Scientist: How does a small helical protein grip a site where greasy side chains, loop backbone and positively charged arginines lie side by side? That is the problem posed by this DUF3168 domain-containing protein from Microbacteriaceae.

The target sequence is: MGIVLASALVPTRFVDVEVLVLDFLTARIDAPVHTTVPAERPARFVRLWRNGGAAANRIVDRPQVTVEAWSTDSADAADLANRCRDLLLGAYTPMTLVRGVTEVSGPYSTPDPDTETPRYRFTVQLTVRAKR

The starting minibinder, 84 residues long, is: QFITEKEGKKVFKKAAGGKDRVSVRDIIFAIYAAYAKLNGEYDEFMAEDLYEEFVYDNPNMKYIYLNEVEALLRFMKIMLNLDQ

Modelled complex:
Amino acid sequence: MGIVLASALVPTRFVDVEVLVLDFLTARIDAPVHTTVPAERPARFVRLWRNGGAAANRIVDRPQVTVEAWSTDSADAADLANRCRDLLLGAYTPMTLVRGVTEVSGPYSTPDPDTETPRYRFTVQLTVRAKR
Amino acid sequence: QFITEKEGKKVFKKAAGGKDRVSVRDIIFAIYAAYAKLNGEYDEFMAEDLYEEFVYDNPNMKYIYLNEVEALLRFMKIMLNLDQ
């Protein structure tokens, strides 16, 4: 019986990284976490979305995820962003498919242009193994 | 880019040490190491990942024989996106 190539013949099944990071941060921070800006916006919350990134091969995806922390106070928005950043860079191992997290862009101030609400953004790249 | 069949068979013969077979894990790790050295690229998880993917498709295959090296190389090329 020869070598079976079934995994090579089926489409790759990468994880939805927005859901993965949403669940991870929701469990670990004291603010609501969303993938879009809610219509009923909380005074203090985190938003995240996949900003791009390409698969490295059939086994590994390298998504880039942007995280944005909002607060009524600029220092608090920065602290919240840094908390999320520290968790992703240093405490990602409970996400068992995630092999690593690297910083693409550290937190920077980008107040909401409509309301001047304080917010900070950062971007990380994850290395994520495909699921079976 | 990926190693040739000739190079793969050379890696097999070295890993086999005069025997007629090599464990699946050992030969995948040896081939990946040869590939990574040739390309100056190394992912510390990739050899284990390739082995796990191989075992998923081939759970009862414990050894690779010389005449199976070509098929193994093809599997690894495809998984590494090098068959395009």

Colleague: None of these binders has been made or assayed, so every structure and outcome is a computed prediction. In the starting model, the binder's third helix sets D49, E52 and E53 against an arginine cluster on the target, R99, R129 and R132. Binder F54, M61 and A71 gather around target I3, while the end of the fourth helix meets the target loop bearing R58 and I59.

Scientist: Would you expect E to K at position 52 of the binder to destabilise the complex?

Colleague: Yes, the complex is likely destabilised. Binder E52 forms a salt bridge with target R129. Lysine gives that up and puts a positive charge near target R99, so attraction probably turns into repulsion. The starting design remains the running best.

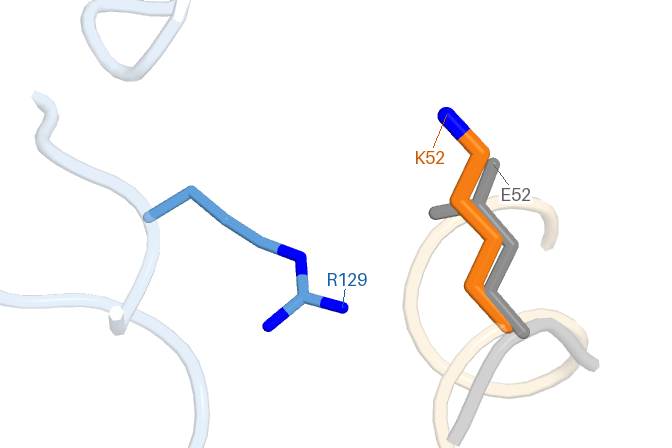
E to K at position 52 beside target R129, with the old side chain gray, the new one orange and the target's residues blue. Here and below, any dashes link polar atoms that lie close in one sampled model; the text counts only contacts that most of the models share.

Scientist: Before I put I to E at position 78 on the order sheet, does it hurt binding?

Colleague: No, it is predicted to be essentially neutral. On the fourth helix, isoleucine rests against target A8 and R58. Glutamate instead hydrogen-bonds to target A6 and S7, but binder D57 loses its own bonds to S7. The gains and losses may cancel, and the replacement is not kept.

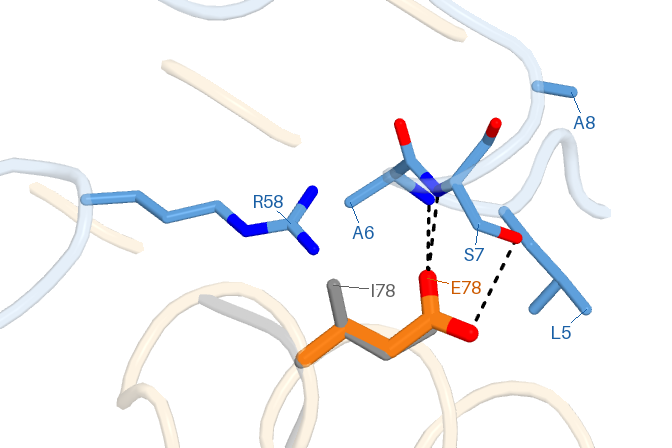
I to E at position 78, with target A6, S7, A8 and R58.

Scientist: Is D to E at position 49 a gain-of-affinity replacement?

Colleague: No, predicted affinity drops sharply. Either acid pairs with target R99 and R129, but aspartate also fits closely against target I59 and R129, whereas glutamate leans on R99. The extra methylene seems to spoil that fit, despite new salt bridges elsewhere.

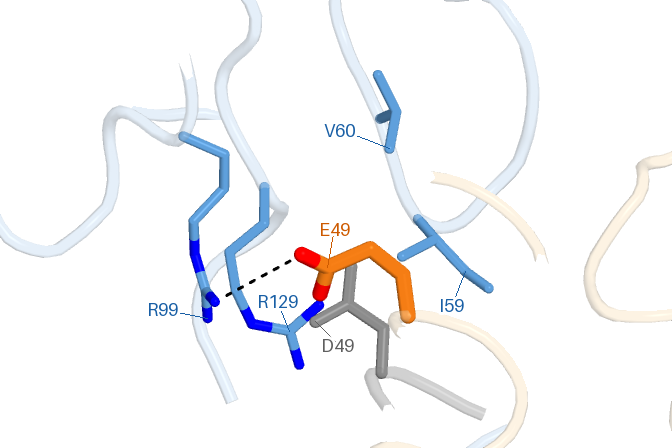
D to E at position 49, with target I59, R99 and R129.

Scientist: Would D to N at position 57 destabilise the complex?

Colleague: No, the complex is likely stabilised. At the end of the third helix, aspartate hydrogen-bonds to target S7. Asparagine instead bonds to the backbone of target V10 and lies against L9, while binder F75 shifts from target L5 to L9. A neutral amide, able to donate hydrogen bonds as well as accept them, may suit this largely nonpolar loop better. This variant becomes the running best.

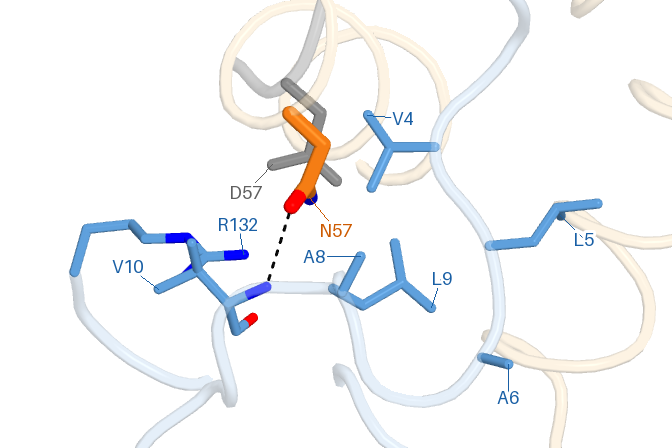
D to N at position 57, with target V4, A6, L9 and V10.

Scientist: Does M to F at position 46 hurt binding?

Colleague: Yes, predicted binding suffers. This third-helix methionine only grazes target N57, I59 and V60. The ring presses against them, but binder L50 loses target I59 and binder M79 no longer nestles against target R58. The added bulk may displace more useful contacts.

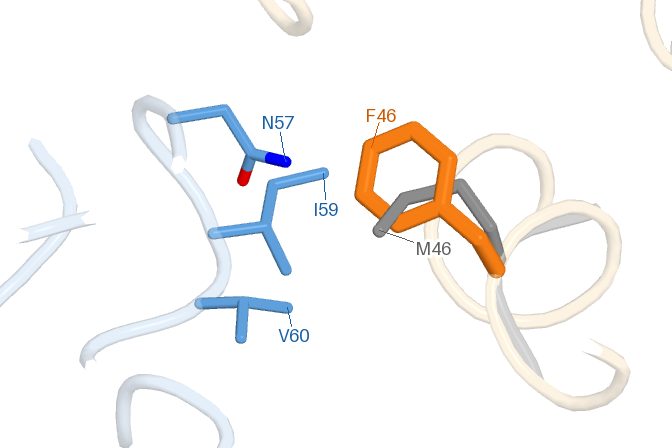
M to F at position 46, with target N57, I59 and V60.

Scientist: Does E to F at position 53 raise affinity?

Colleague: No, it reduces predicted affinity. Glutamate forms salt bridges with target R129 and R132. Phenylalanine spreads over a wider patch, including target T12, A130 and K131, but covering more surface apparently cannot make up for removing a charge among arginines.

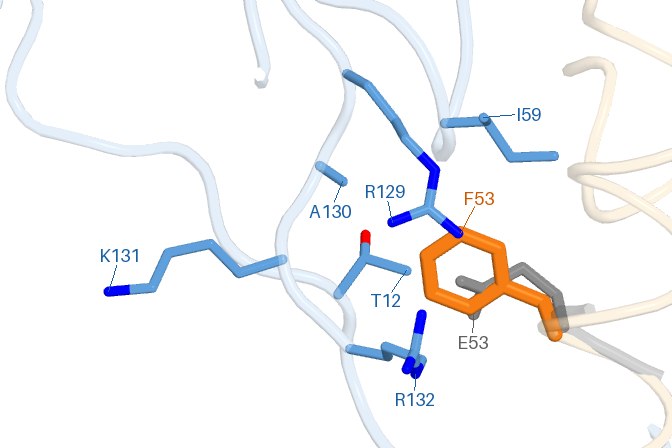
E to F at position 53, with target T12, I59, R129 and R132.

Scientist: Would you expect L to K at position 80 to make the complex less stable?

Colleague: Yes, it is likely less stable. This fourth-helix position only skims target N57 with either side chain, so its own contacts explain little. Binder I78 does lose contact with target L9, which suggests an indirect effect on how the helix sits.

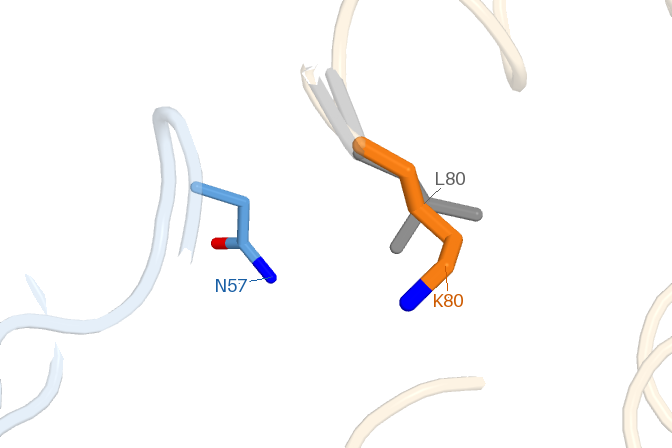
L to K at position 80, with target N57.

Scientist: If I order A to F at position 71, should I expect binding to suffer?

Colleague: Yes, binding is expected to weaken. Alanine on the fourth helix sits against target I3. Phenylalanine reaches target L5 instead, and binder F54 also loses I3. A small side chain probably leaves the room that I3 needs.

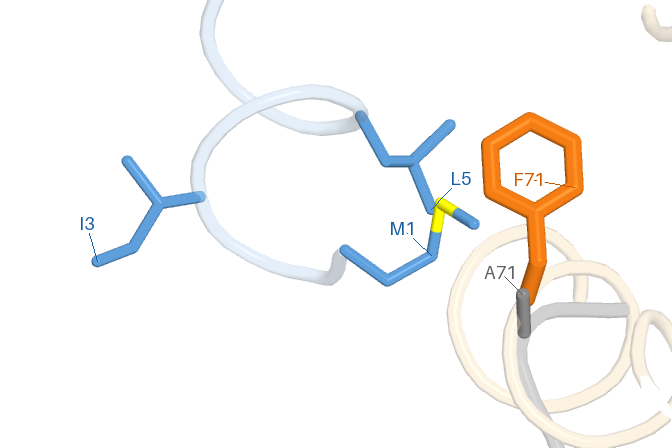
A to F at position 71, with target M1, I3 and L5.

Scientist: Is E to D at position 53 a gain for affinity?

Colleague: No, computed affinity falls steeply. Aspartate keeps the salt bridges to target R129 and R132 but loses glutamate's contact with target I59. Elsewhere, binder N57 loses its bond to target V10, and binder F75 parts from target L9. Taken with the phenylalanine variant, this suggests that the position needs both charge and reach.

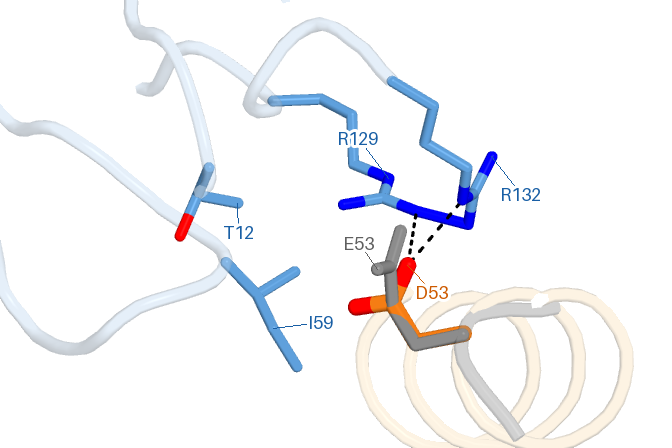
E to D at position 53, with target I59, R129 and R132.

Scientist: Would E to D at position 68 destabilise the complex?

Colleague: No, stability likely stays about the same. Either acid on the fourth helix merely brushes target I3, so there seems to be little for shortening to disturb. The running best keeps E68.

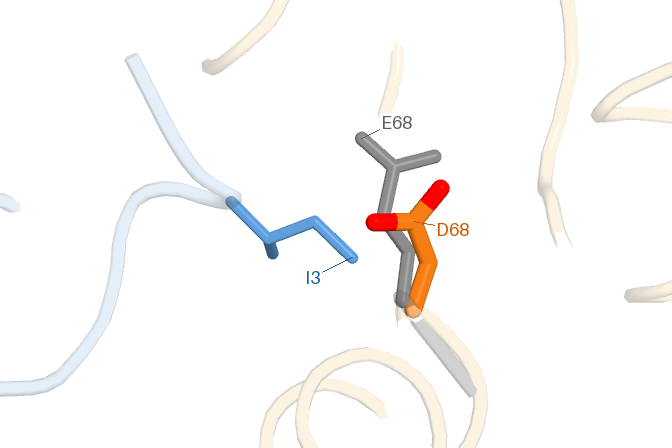
E to D at position 68, with target I3.

Scientist: Does N to R at position 57 of the binder harm binding?

Colleague: Yes, predicted binding suffers badly. Arginine still bonds to the backbone of target V10, but trades contact with L9 for A6 and V10. Binder D49 loses target I59, and salt bridges reshuffle, with binder E52 leaving target R129 and binder E53 leaving target R132. A long, positive side chain may unsettle the neighbouring charge network.

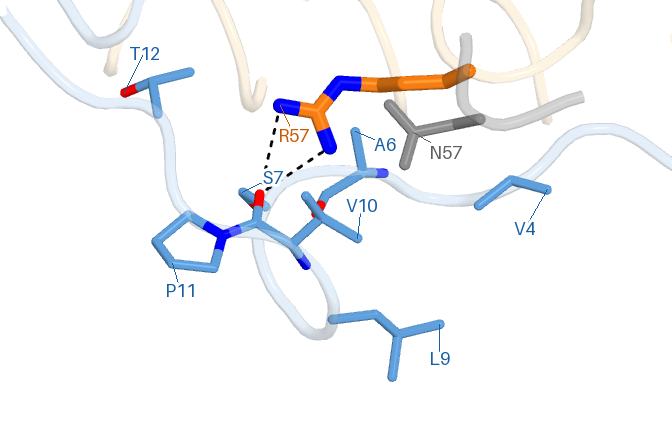
N to R at position 57, with target A6, L9 and V10.

Scientist: Is I to T at position 78 a gain-of-affinity replacement?

Colleague: Yes, predicted affinity improves. In the running best, isoleucine lies against target L9 and R58, and threonine does the same, so the contacts do not explain the gain. Perhaps a smaller, partly polar side chain is more comfortable between a leucine and an arginine. T78 is carried forward with binder N57.

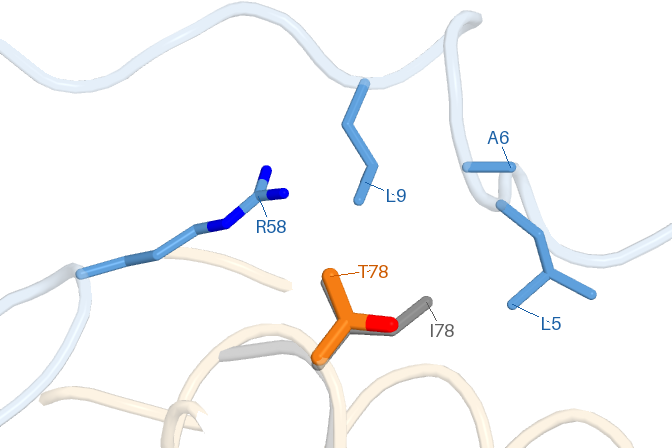
I to T at position 78, with target L9 and R58.

Scientist: Would you expect N to E at position 81 to destabilise the complex?

Colleague: Yes, the predicted destabilisation is large. In the loop after the fourth helix, asparagine rests on target N57, whereas glutamate hardly reaches it. Binder L82 moves in, and binder M79 loses its close fit against target R58. A short, neutral residue may seat this end of the binder better.

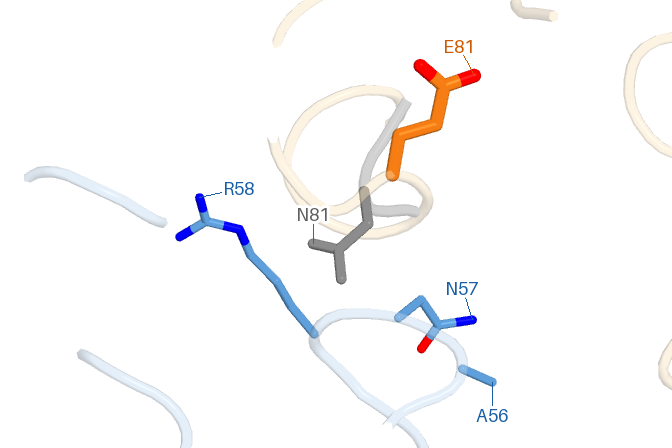
N to E at position 81, with target A56, N57 and R58.

Scientist: Before M to L at position 46 goes on an order sheet, does it hurt binding?

Colleague: Yes, modelled binding is weaker. Leucine turns methionine's glancing contacts into a firmer one with target I59, which does not explain the loss. Since phenylalanine also fares worse, a flexible, unbranched chain may fit best here.

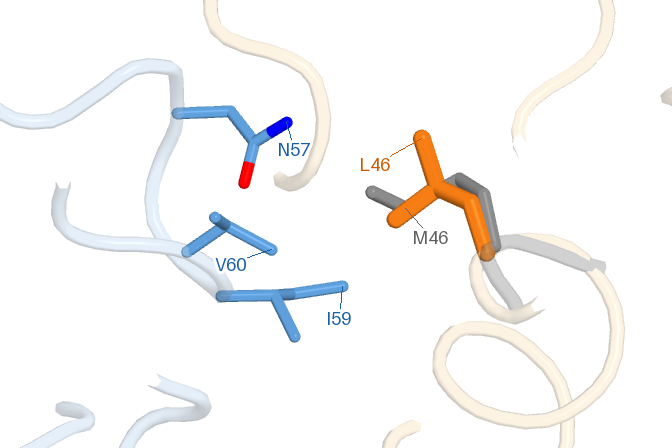
M to L at position 46, with target N57, I59 and V60.

Scientist: Does Y to R at position 56 increase affinity?

Colleague: Yes, affinity is predicted to improve. Tyrosine on the third helix leans on target V10 and R132. Arginine stays against V10 and hydrogen-bonds to the backbone of target V10 and P11, while binder N57 and M79 gain contacts with the same loop. Arginine is a good donor to backbone carbonyls, which plausibly outweighs the lost salt bridge between binder E53 and target R132. R56 joins the running best.

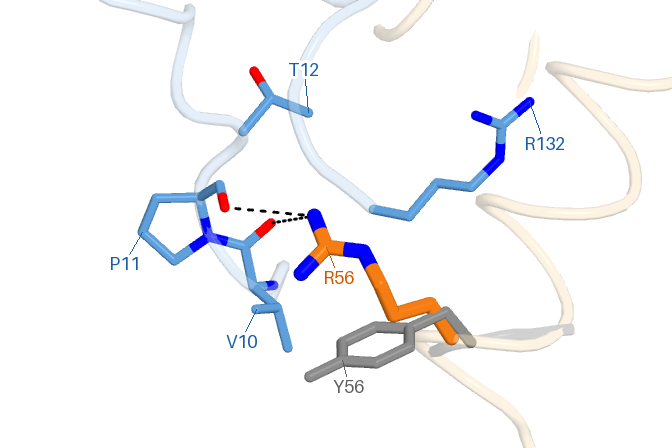
Y to R at position 56, with target V10, P11 and R132.

Scientist: Would E to V at position 52 make the complex less stable?

Colleague: Yes, stability likely falls. In the running best, E52 pairs with target R129 and R132. Valine touches R132 but cannot balance its charge, which is the probable cost.

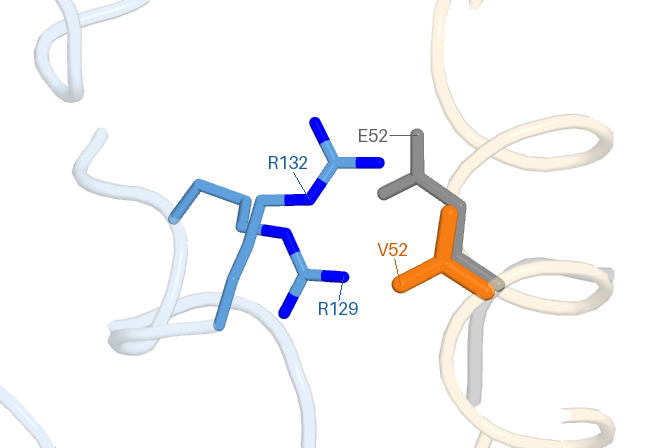
E to V at position 52, with target R129 and R132.

Scientist: Does F to Y at position 54 hurt binding?

Colleague: Yes, it is expected to weaken binding. The ring on the third helix moves from target I3 to V4. Binder N58 loses its hold on V4, including a hydrogen bond to the backbone, and binder R74 loses target L5. The added hydroxyl seems hard to accommodate in this greasy patch.

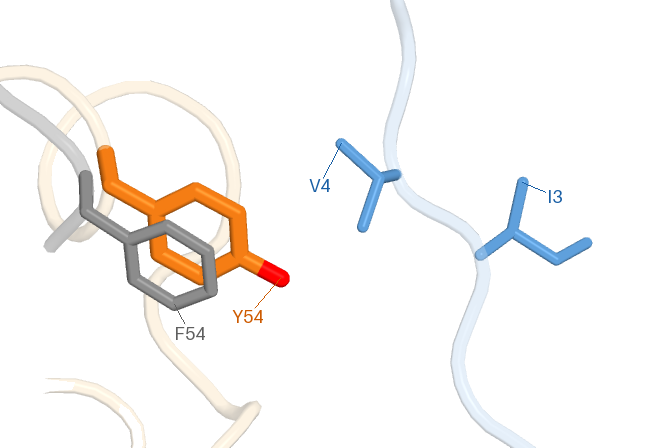
F to Y at position 54, with target I3 and V4.

Scientist: Is E to G at position 52 a gain-of-affinity replacement?

Colleague: No, it greatly reduces predicted affinity. The salt bridges to target R129 and R132 vanish, leaving only a faint touch on R129. Glycine also tends to loosen helices, which may be why it costs more than valine.

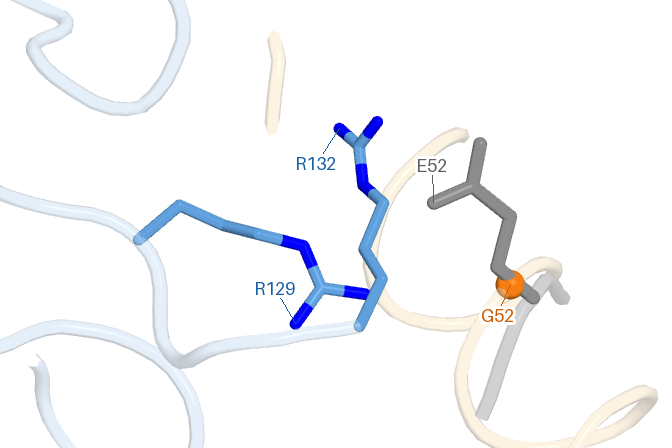
E to G at position 52, with target R129 and R132.

Scientist: Which design comes out best overall?

Colleague: The one combining D to N at position 57, I to T at position 78 and Y to R at position 56. It is predicted to bind far better than the start, and its interface is modelled with confidence.

Its sequence is: QFITEKEGKKVFKKAAGGKDRVSVRDIIFAIYAAYAKLNGEYDEFMAEDLYEEFVRNNPNMKYIYLNEVEALLRFMKTMLNLDQ

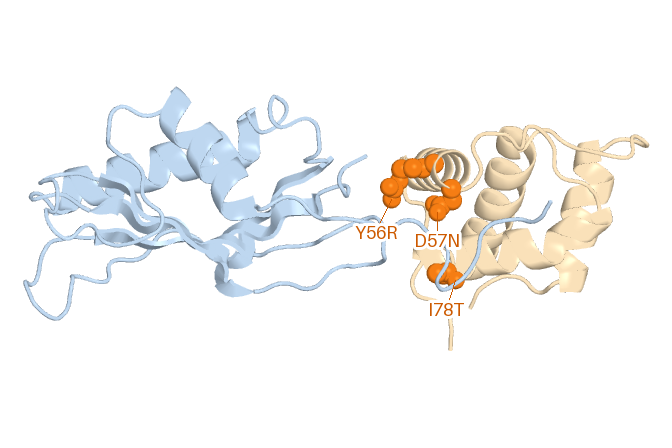
The whole final complex, with the target pale blue, the binder pale orange and the side chains that differ from the start as orange spheres.

Scientist: So what does this target want from a binder?

Colleague: The predictions favor acids facing the target's arginine cluster, and length matters: aspartate at binder position 49, glutamate at 53, and a retained glutamate at 52. For the target backbone around V10 and P11, they favor hydrogen-bond donors, arginine at binder position 56 and the compact asparagine at 57. Around target I3, they prefer binder F54 without a hydroxyl and a small A71. Along the target loop from N57 to V60, they favor binder M46, T78 and N81. Binder L50 and M79 also support that part of the modelled interface, though no variant probes them.

The predictions argue against removing the acids at 52 and 53, resizing those at 49 and 53, putting rings at 46 or 71 or leucine at 46, and introducing charge at 57, 80 or 81. They favor preserving the surrounding fit over simply adding contact at one position.